Substitutions in a minibinder against cellulose synthase operon protein C

The target, from Rhodoplanes serenus, was cellulose synthase operon protein C, or possibly one domain of it: MAAEDFGQAIRFNPNDPEAFNNRCFSRAVLEQLDAALSDCNEALRLKPQYPDALDSRGLVHLKLGNADKAIADYDQALRMNPRMASALFGRGKAKLRKGDRSGGNADIDRAKGLDPTVAQEFESYGVR

The starting binder had 66 residues: MKDSPIKFIKQNERYRKIYDFIQKKGGEISLEELVELLADVPSEDSEESRKFIRDFIQLYKELKKK

Computed backbone of the complex, before any changes:
């Protein structure tokens, strides 16, 4: 009788790019990276101009160790939303992993200026 | 959960339902059920939605340890 039973109260919506983006991000935090990538790809298929999903896929690629692909996704998110702190921070981390210290630090410093908690947030996502 | 997620939950009935559901289950839901629950978080403010998702995942992990 409980209306909040999981199978009866909440259903995944396969036509909603925002649902795919949320599941992508949730799976990325939970270290289900291949499934996360699939969800982010689907979000971007449904909504190709979607800075939040590009940011989420950048995080997935960063956690997979694909720094070049992470930078590409973060670049695209930042072209659409230049003040997205998470994308700047993530791009900065990816640049550092590639040995670009000045570019990486510049991105990180700008991200922290926009959102002082962003480093803590990335630690909670499992990113060092 | 921290004060910010509880305040946000009080302002949104869907979030409150998700929070109550997880608390009742005490971590008995599967990861698959959790990610599908969290997929329905509103996206009007993606930063707040991400913080909410992160905090719910942390709550779930803490409940599973018990």
């Amino acid at each position: 009788m409980a209306a909040e039973d999981f199978g009866q109260a909440i259903r995944f919506n396969p036509n909603d790019p925002e649902a795919f983006n949320n599941r992508c991000f949730s799976r990325a935090v939970l270290e289900q990276l291949d499934a996360a990538l699939s969800d982010c790809n689907e979000a971007l298929r449904l909504k190709p101009q979607y800075p939040d999903a590009l940011d989420s896929r950048g995080l997935v690629h960063l956690k997979l160790g694909n720094a070049d692909k992470a930078i590409a996704d973060y670049d695209q998110a930042l072209r659409m939303n230049p003040r997205m702190a998470s994308a700047l921070f993530g791009r900065g981390k990816a640049k550092l992993r590639k040995g670009d210290r000045s570019g990486g630090n510049a991105d990180i410093d700008r991200a922290k200026g926009l959102d002082p908690t962003v480093a803590q947030e990335f630690e909670s996502y499992g990113v060092r | 959960m921290k004060d910010s997620p509880i305040k946000f939950i009080k302002q949104n009935e869907r979030y409150r339902k998700i929070y109550d559901f997880i608390q009742k289950k005490g971590g008995e839901i599967s990861l698959e059920e959790l990610v599908e629950l969290l997929a329905d978080v509103p996206s009007e403010d993606s930063e707040e939605s991400r913080k909410f998702i992160r905090d719910f995942i942390q709550l779930y992990k803490e409940l599973k340890k018990k």

The site was largely helical. It included exposed hydrophobic target residues (Phe6, Ile10, Phe25, Val29 and Leu30), polar Asn22 and Ser26, basic Arg23 and Arg27, and several acidic side chains. The binder faced it mainly with helices 3 and 4 and the loop between them. All structures and outcomes below were computed, and none was tested experimentally. Each mutant was compared with the parent, the best design up to that point.

1. The mutant F21L was classified as neutral for predicted affinity. In binder helix 2, leucine packed against target Phe6 as phenylalanine had, suggesting that this contact did not require an aromatic ring. The parent was retained.

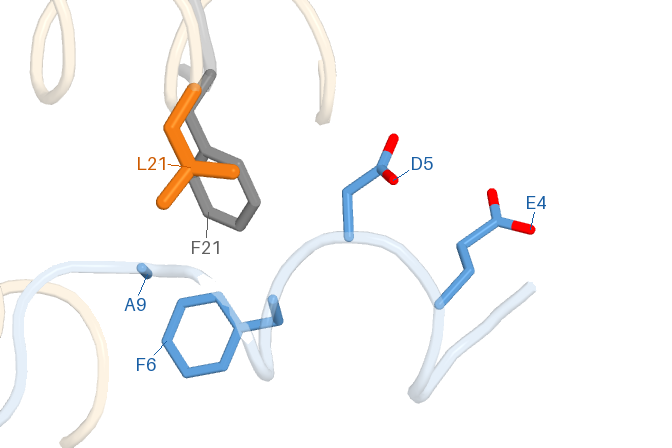
F21L is shown near target Phe6, with the old side chain in gray, the new one in orange and target residues in blue. Each close-up shows one of several predicted models, with close polar atoms joined by dashes; only those that persist from model to model count as bonds in the text.

2. For V35A, the predicted binding verdict was favorable, and this mutant became the parent. Alanine, in binder helix 3, kept valine's packing against target Arg23 and Arg27. Contact with target Leu30 passed from binder Leu31 to Leu34, and some other packing was lost. Removing a side chain branched at its β-carbon may have suited the helix and let it settle better against the target.

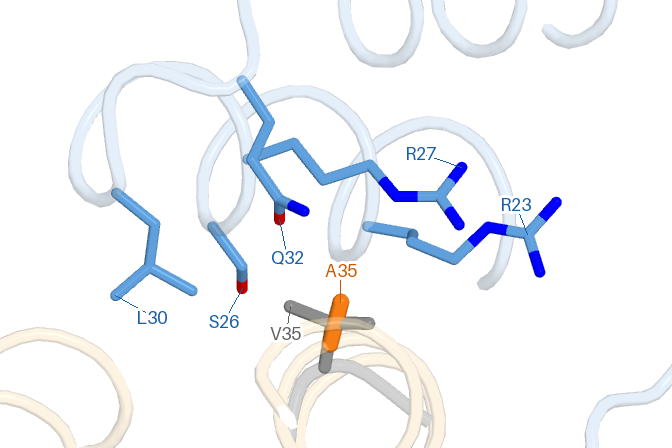
V35A is shown with target Arg23, Arg27 and Leu30.

3. Under A35L, the predicted affinity stayed about the same, and alanine was retained. Leucine lay against the same two target arginines, but the pose shifted, and binder Leu31 again replaced Leu34 against target Leu30. The extra bulk was apparently accommodated without benefit.

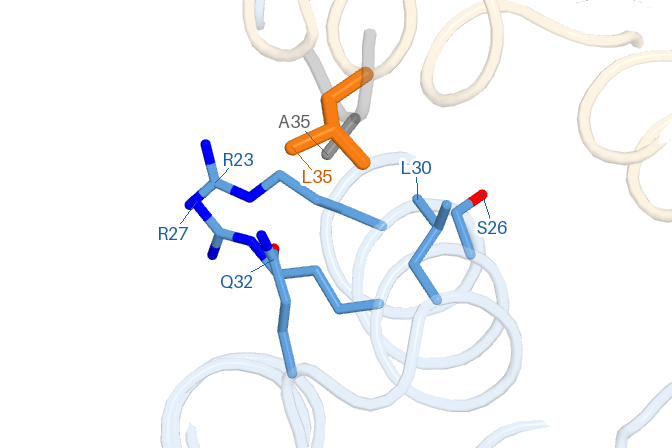
A35L is shown with target Arg23, Arg27 and Leu30.

4. The modelling suggested that E47K enhanced recognition of the target, and the substitution joined V35A in the parent. Glutamate in binder helix 4 had lain close to the like charge of target Asp115, whereas lysine formed salt bridges with both Asp115 and Glu121. Turning repulsion into attraction was the likely cause, although binder Asp40 also gained packing against target Ile10.

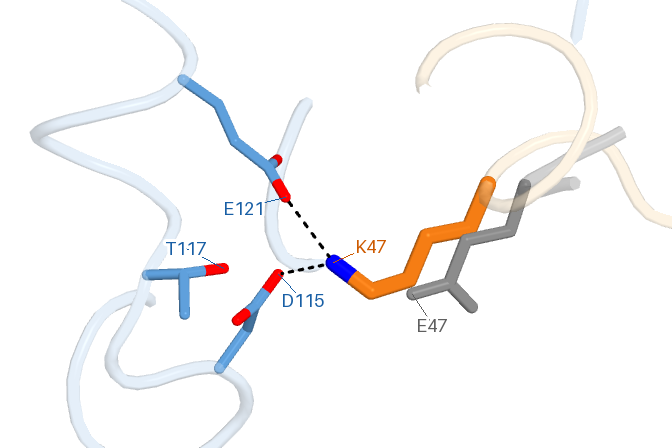
E47K is shown with target Asp115, Thr117 and Glu121.

5. The mutant S49R was classified as reducing predicted affinity and was set aside. Serine in binder helix 4 had only grazed target Asn22, while arginine packed against target Glu18 and formed a salt bridge with it. However, binder Glu36 and Leu37 lost contact with target Phe6, and binder Asp40 with target Ile10. The new charge pair may have come at the expense of helix 3 packing.

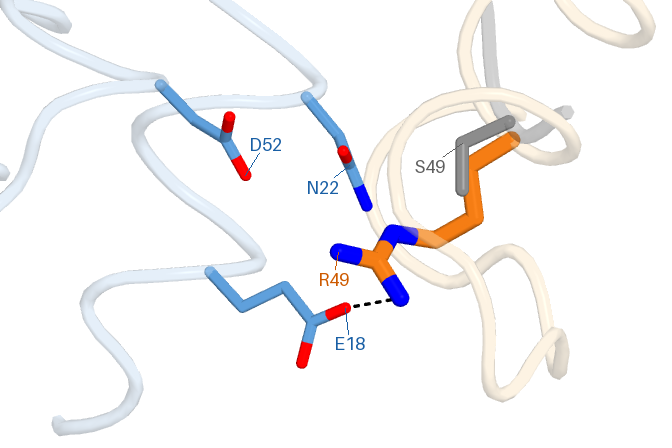
S49R is shown with target Glu18, Asn22 and Asp52.

6. For L37M, the computed binding verdict was unfavorable. Leucine in binder helix 3 had contacted both Phe6 and Ile10 of the target, but methionine reached only Ile10. The branched tip of leucine probably covered this hydrophobic patch better than a flexible, linear chain, and leucine was kept.

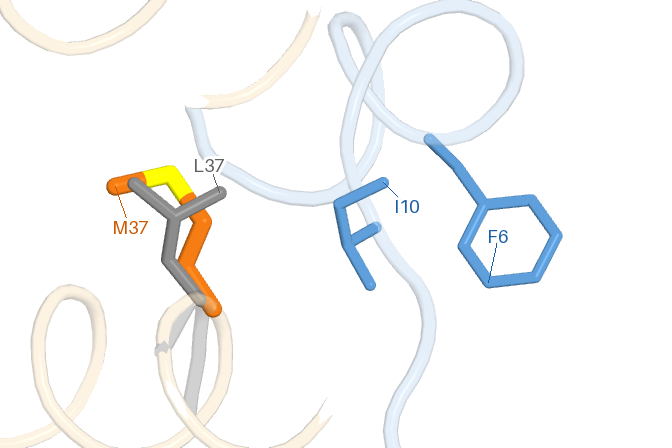
L37M is shown with target Phe6 and Ile10.

7. Under L31K, the predicted affinity moved downward, so the parent stood. Leucine in binder helix 3 had made only marginal contact with target Leu30 and Gln32, whereas lysine packed against Leu30. Binder Ile57 and Tyr60 also gained contacts, while Glu36 left target Phe6. These changes did not readily explain the decline, though a charge may have been poorly suited to a hydrophobic neighbor.

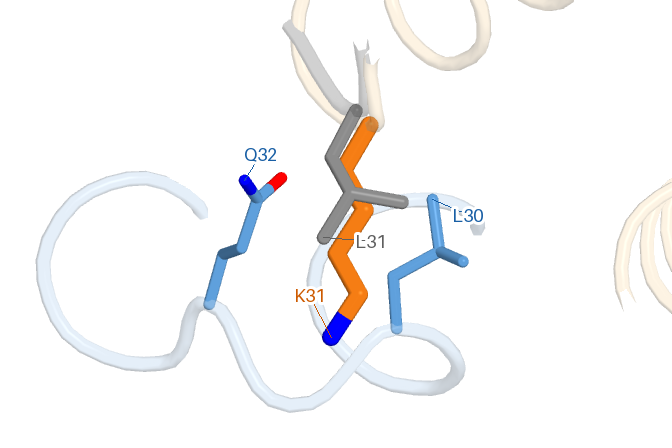
L31K is shown with target Leu30 and Gln32.

8. The modelling indicated that S43H strongly hindered recognition, and it was not adopted. Serine, in the binder loop between helices 3 and 4, had packed against target Glu18 and hydrogen-bonded to Asn22. Histidine kept the packing but bonded to Glu18 instead, and binder Lys47 lost its salt bridge to target Glu121. The loop seemed to depend on a small side chain able to engage Asn22.

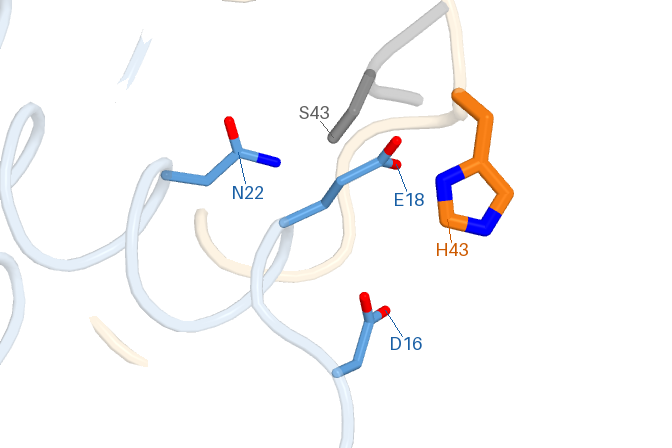
S43H is shown with target Asp16, Glu18 and Asn22.

9. The mutant L38K was classified as greatly reducing predicted affinity and was discarded. Leucine in binder helix 3 had packed against target Ser26. With lysine, no reliable arrangement of the complex emerged, so new contacts could not be assigned. One possible cause was the cost of placing a charge in a tightly packed position.

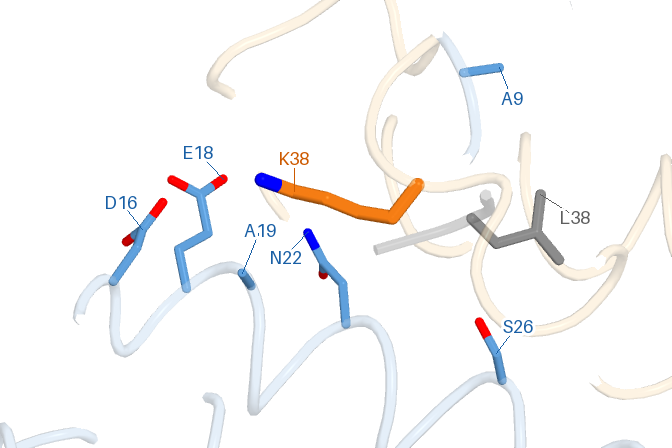
L38K is shown with target Ala19, Asn22 and Ser26 among the residues drawn.

10. For L38V, the predicted binding verdict was strongly unfavorable, and leucine remained. The shorter valine scarcely reached target Asn22 and Ser26. Nearby, binder Ala35 lost its packing against target Arg23, and binder Ala39 moved from target Ala19 to Arg23. Hydrophobicity alone appeared insufficient without the reach and shape of leucine.

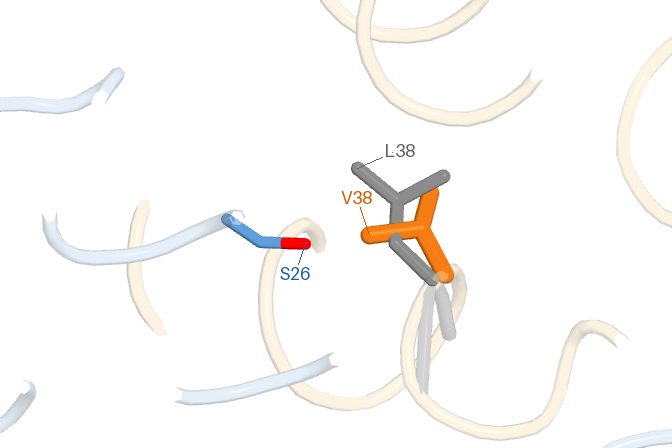
L38V is shown with target Ser26.

11. Under A35I, the computed affinity fell, and the parent was unchanged. Isoleucine added target Leu30 to the contacts with Arg23 and Arg27, but binder Leu34, Leu37 and Leu38 lost their packing against target Leu30, Phe6 and Ser26, respectively. Since valine had also fared worse than alanine while leucine had not, branching near the backbone was a likelier problem than size.

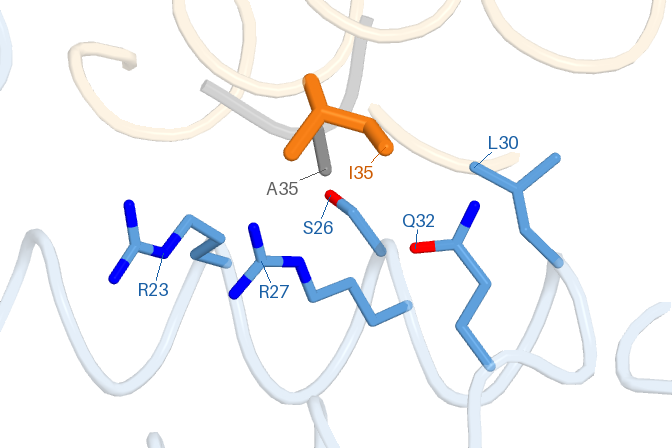
A35I is shown with target Arg23, Ser26, Arg27 and Leu30.

12. The modelling suggested that A35S had little effect on recognition. Serine preserved the packing against both target arginines and added a hydrogen bond to Arg27. That bond may merely have repaid the cost of taking the hydroxyl out of water. Alanine was carried forward.

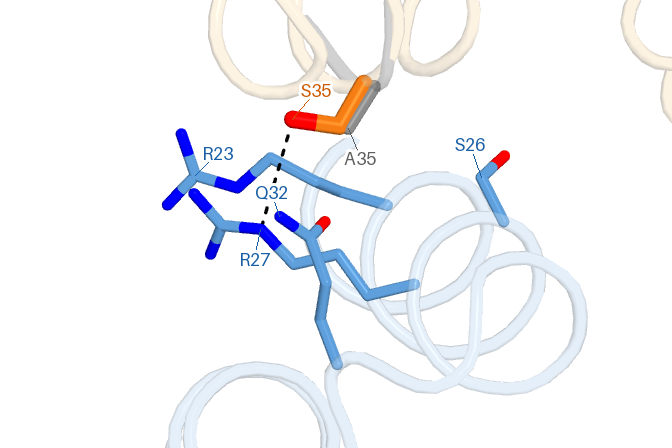
A35S is shown with target Arg23 and Arg27.

13. The mutant S43L was classified as sharply reducing predicted affinity and was dropped. Leucine made no persistent target contact, forfeiting serine's packing against target Glu18 and its hydrogen bond to Asn22. Binder Glu36 and Asp40 also lost packing. As with histidine, a larger residue unable to maintain the Asn22 bond seemed ill suited to this loop.

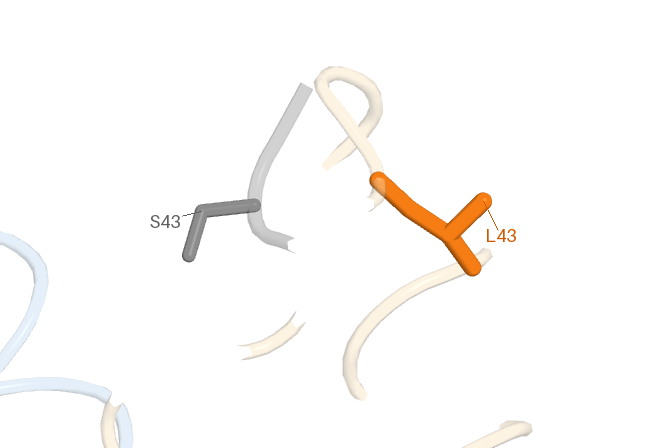
S43L is shown with the old binder laid onto the new pose, and no target residue is near enough to be drawn.

14. For E32R, the predicted binding verdict was neutral, and glutamate was kept. In binder helix 3, glutamate had only brushed target Arg27 and Gln32, and arginine likewise brushed Arg27, so the position was probably too peripheral for charge to matter. Binder Glu36 lost contact with target Phe6 here too, suggesting that this loss alone did not account for the earlier declines.

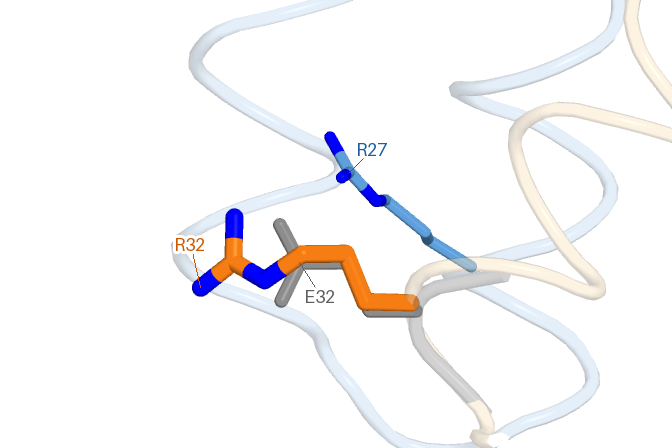
E32R is shown with target Arg27.

15. Under A35D, the predicted affinity dropped steeply, and alanine again remained. Aspartate kept the packing against both target arginines and formed a salt bridge with Arg27. However, binder Glu36 and Leu37 left target Phe6, and binder Ser43 switched its hydrogen bond from target Asn22 to Glu18. A partly buried carboxylate, also unfavorable within a helix, may have cost more than the bridge returned.

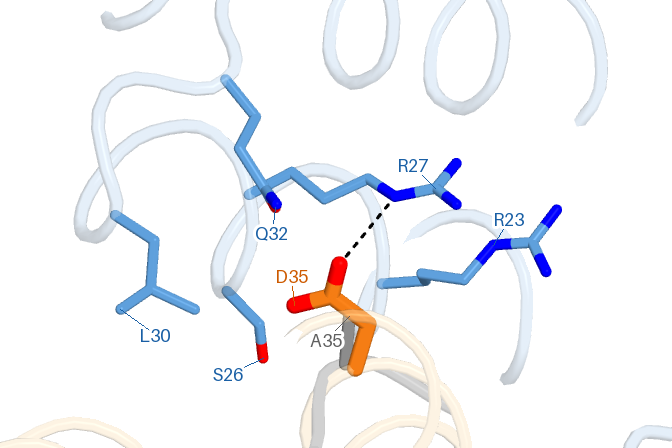
A35D is shown with target Arg23, Ser26 and Arg27.

16. The modelling indicated that L38Q severely hindered recognition, and it was not retained. Glutamine made only glancing contact with target Asn22 and Ser26 in place of leucine's packing, and the backbone of binder Val41 lost its hydrogen bond to Asn22. Together with the lysine and valine mutants, this implied that the position needed both a nonpolar side chain and a close fit.

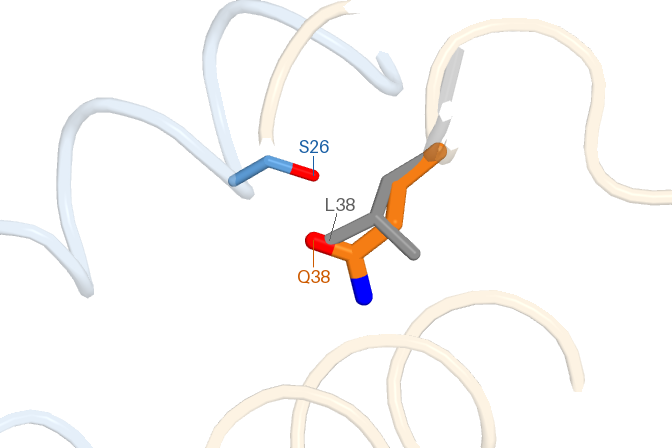
L38Q is shown with target Ser26.

The best design carried V35A and E47K, had a confidently modelled interface and was predicted to bind better than the starting design: MKDSPIKFIKQNERYRKIYDFIQKKGGEISLEELAELLADVPSEDSKESRKFIRDFIQLYKELKKK

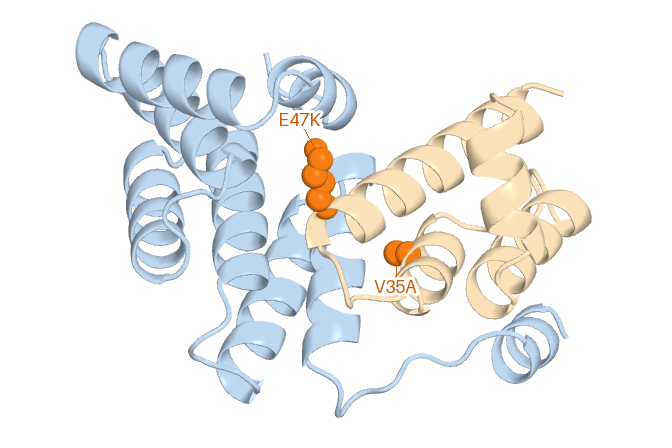
The final complex is shown with the target in pale blue, the binder in pale orange and the side chains changed by V35A and E47K as orange spheres.

Against this target, the predictions favored leucine at binder position 38 against target Ser26, and serine at position 43 bonding to target Asn22, where every replacement was heavily penalized. They also favored leucine at 37 across target Phe6 and Ile10, lysine at 47 facing target Asp115 and Glu121, and alanine at 35 against target Arg23 and Arg27, with serine or leucine tolerated there. Binder positions 21 and 32 accepted the substitutions tried, whereas Leu31 and Ser49 were better left unchanged.

The modelled interface also rested on contacts that were never varied. The backbone of binder Ala39 and Val41 bonded to target Asn22, binder Ser46 to target Asp52, binder Arg50 to target Asp55 and Ser56, and binder Arg54 to target Ser124. Binder Ile53 and Ile57 covered target Phe25, Val29 and Leu30.

The predictions disfavored β-branched residues or aspartate at binder position 35, shorter or polar residues at 38, bulk at 43 and an acidic residue at 47. A new salt bridge was favored where it replaced a repulsion, but not where it came with lost packing on the target's hydrophobic patch.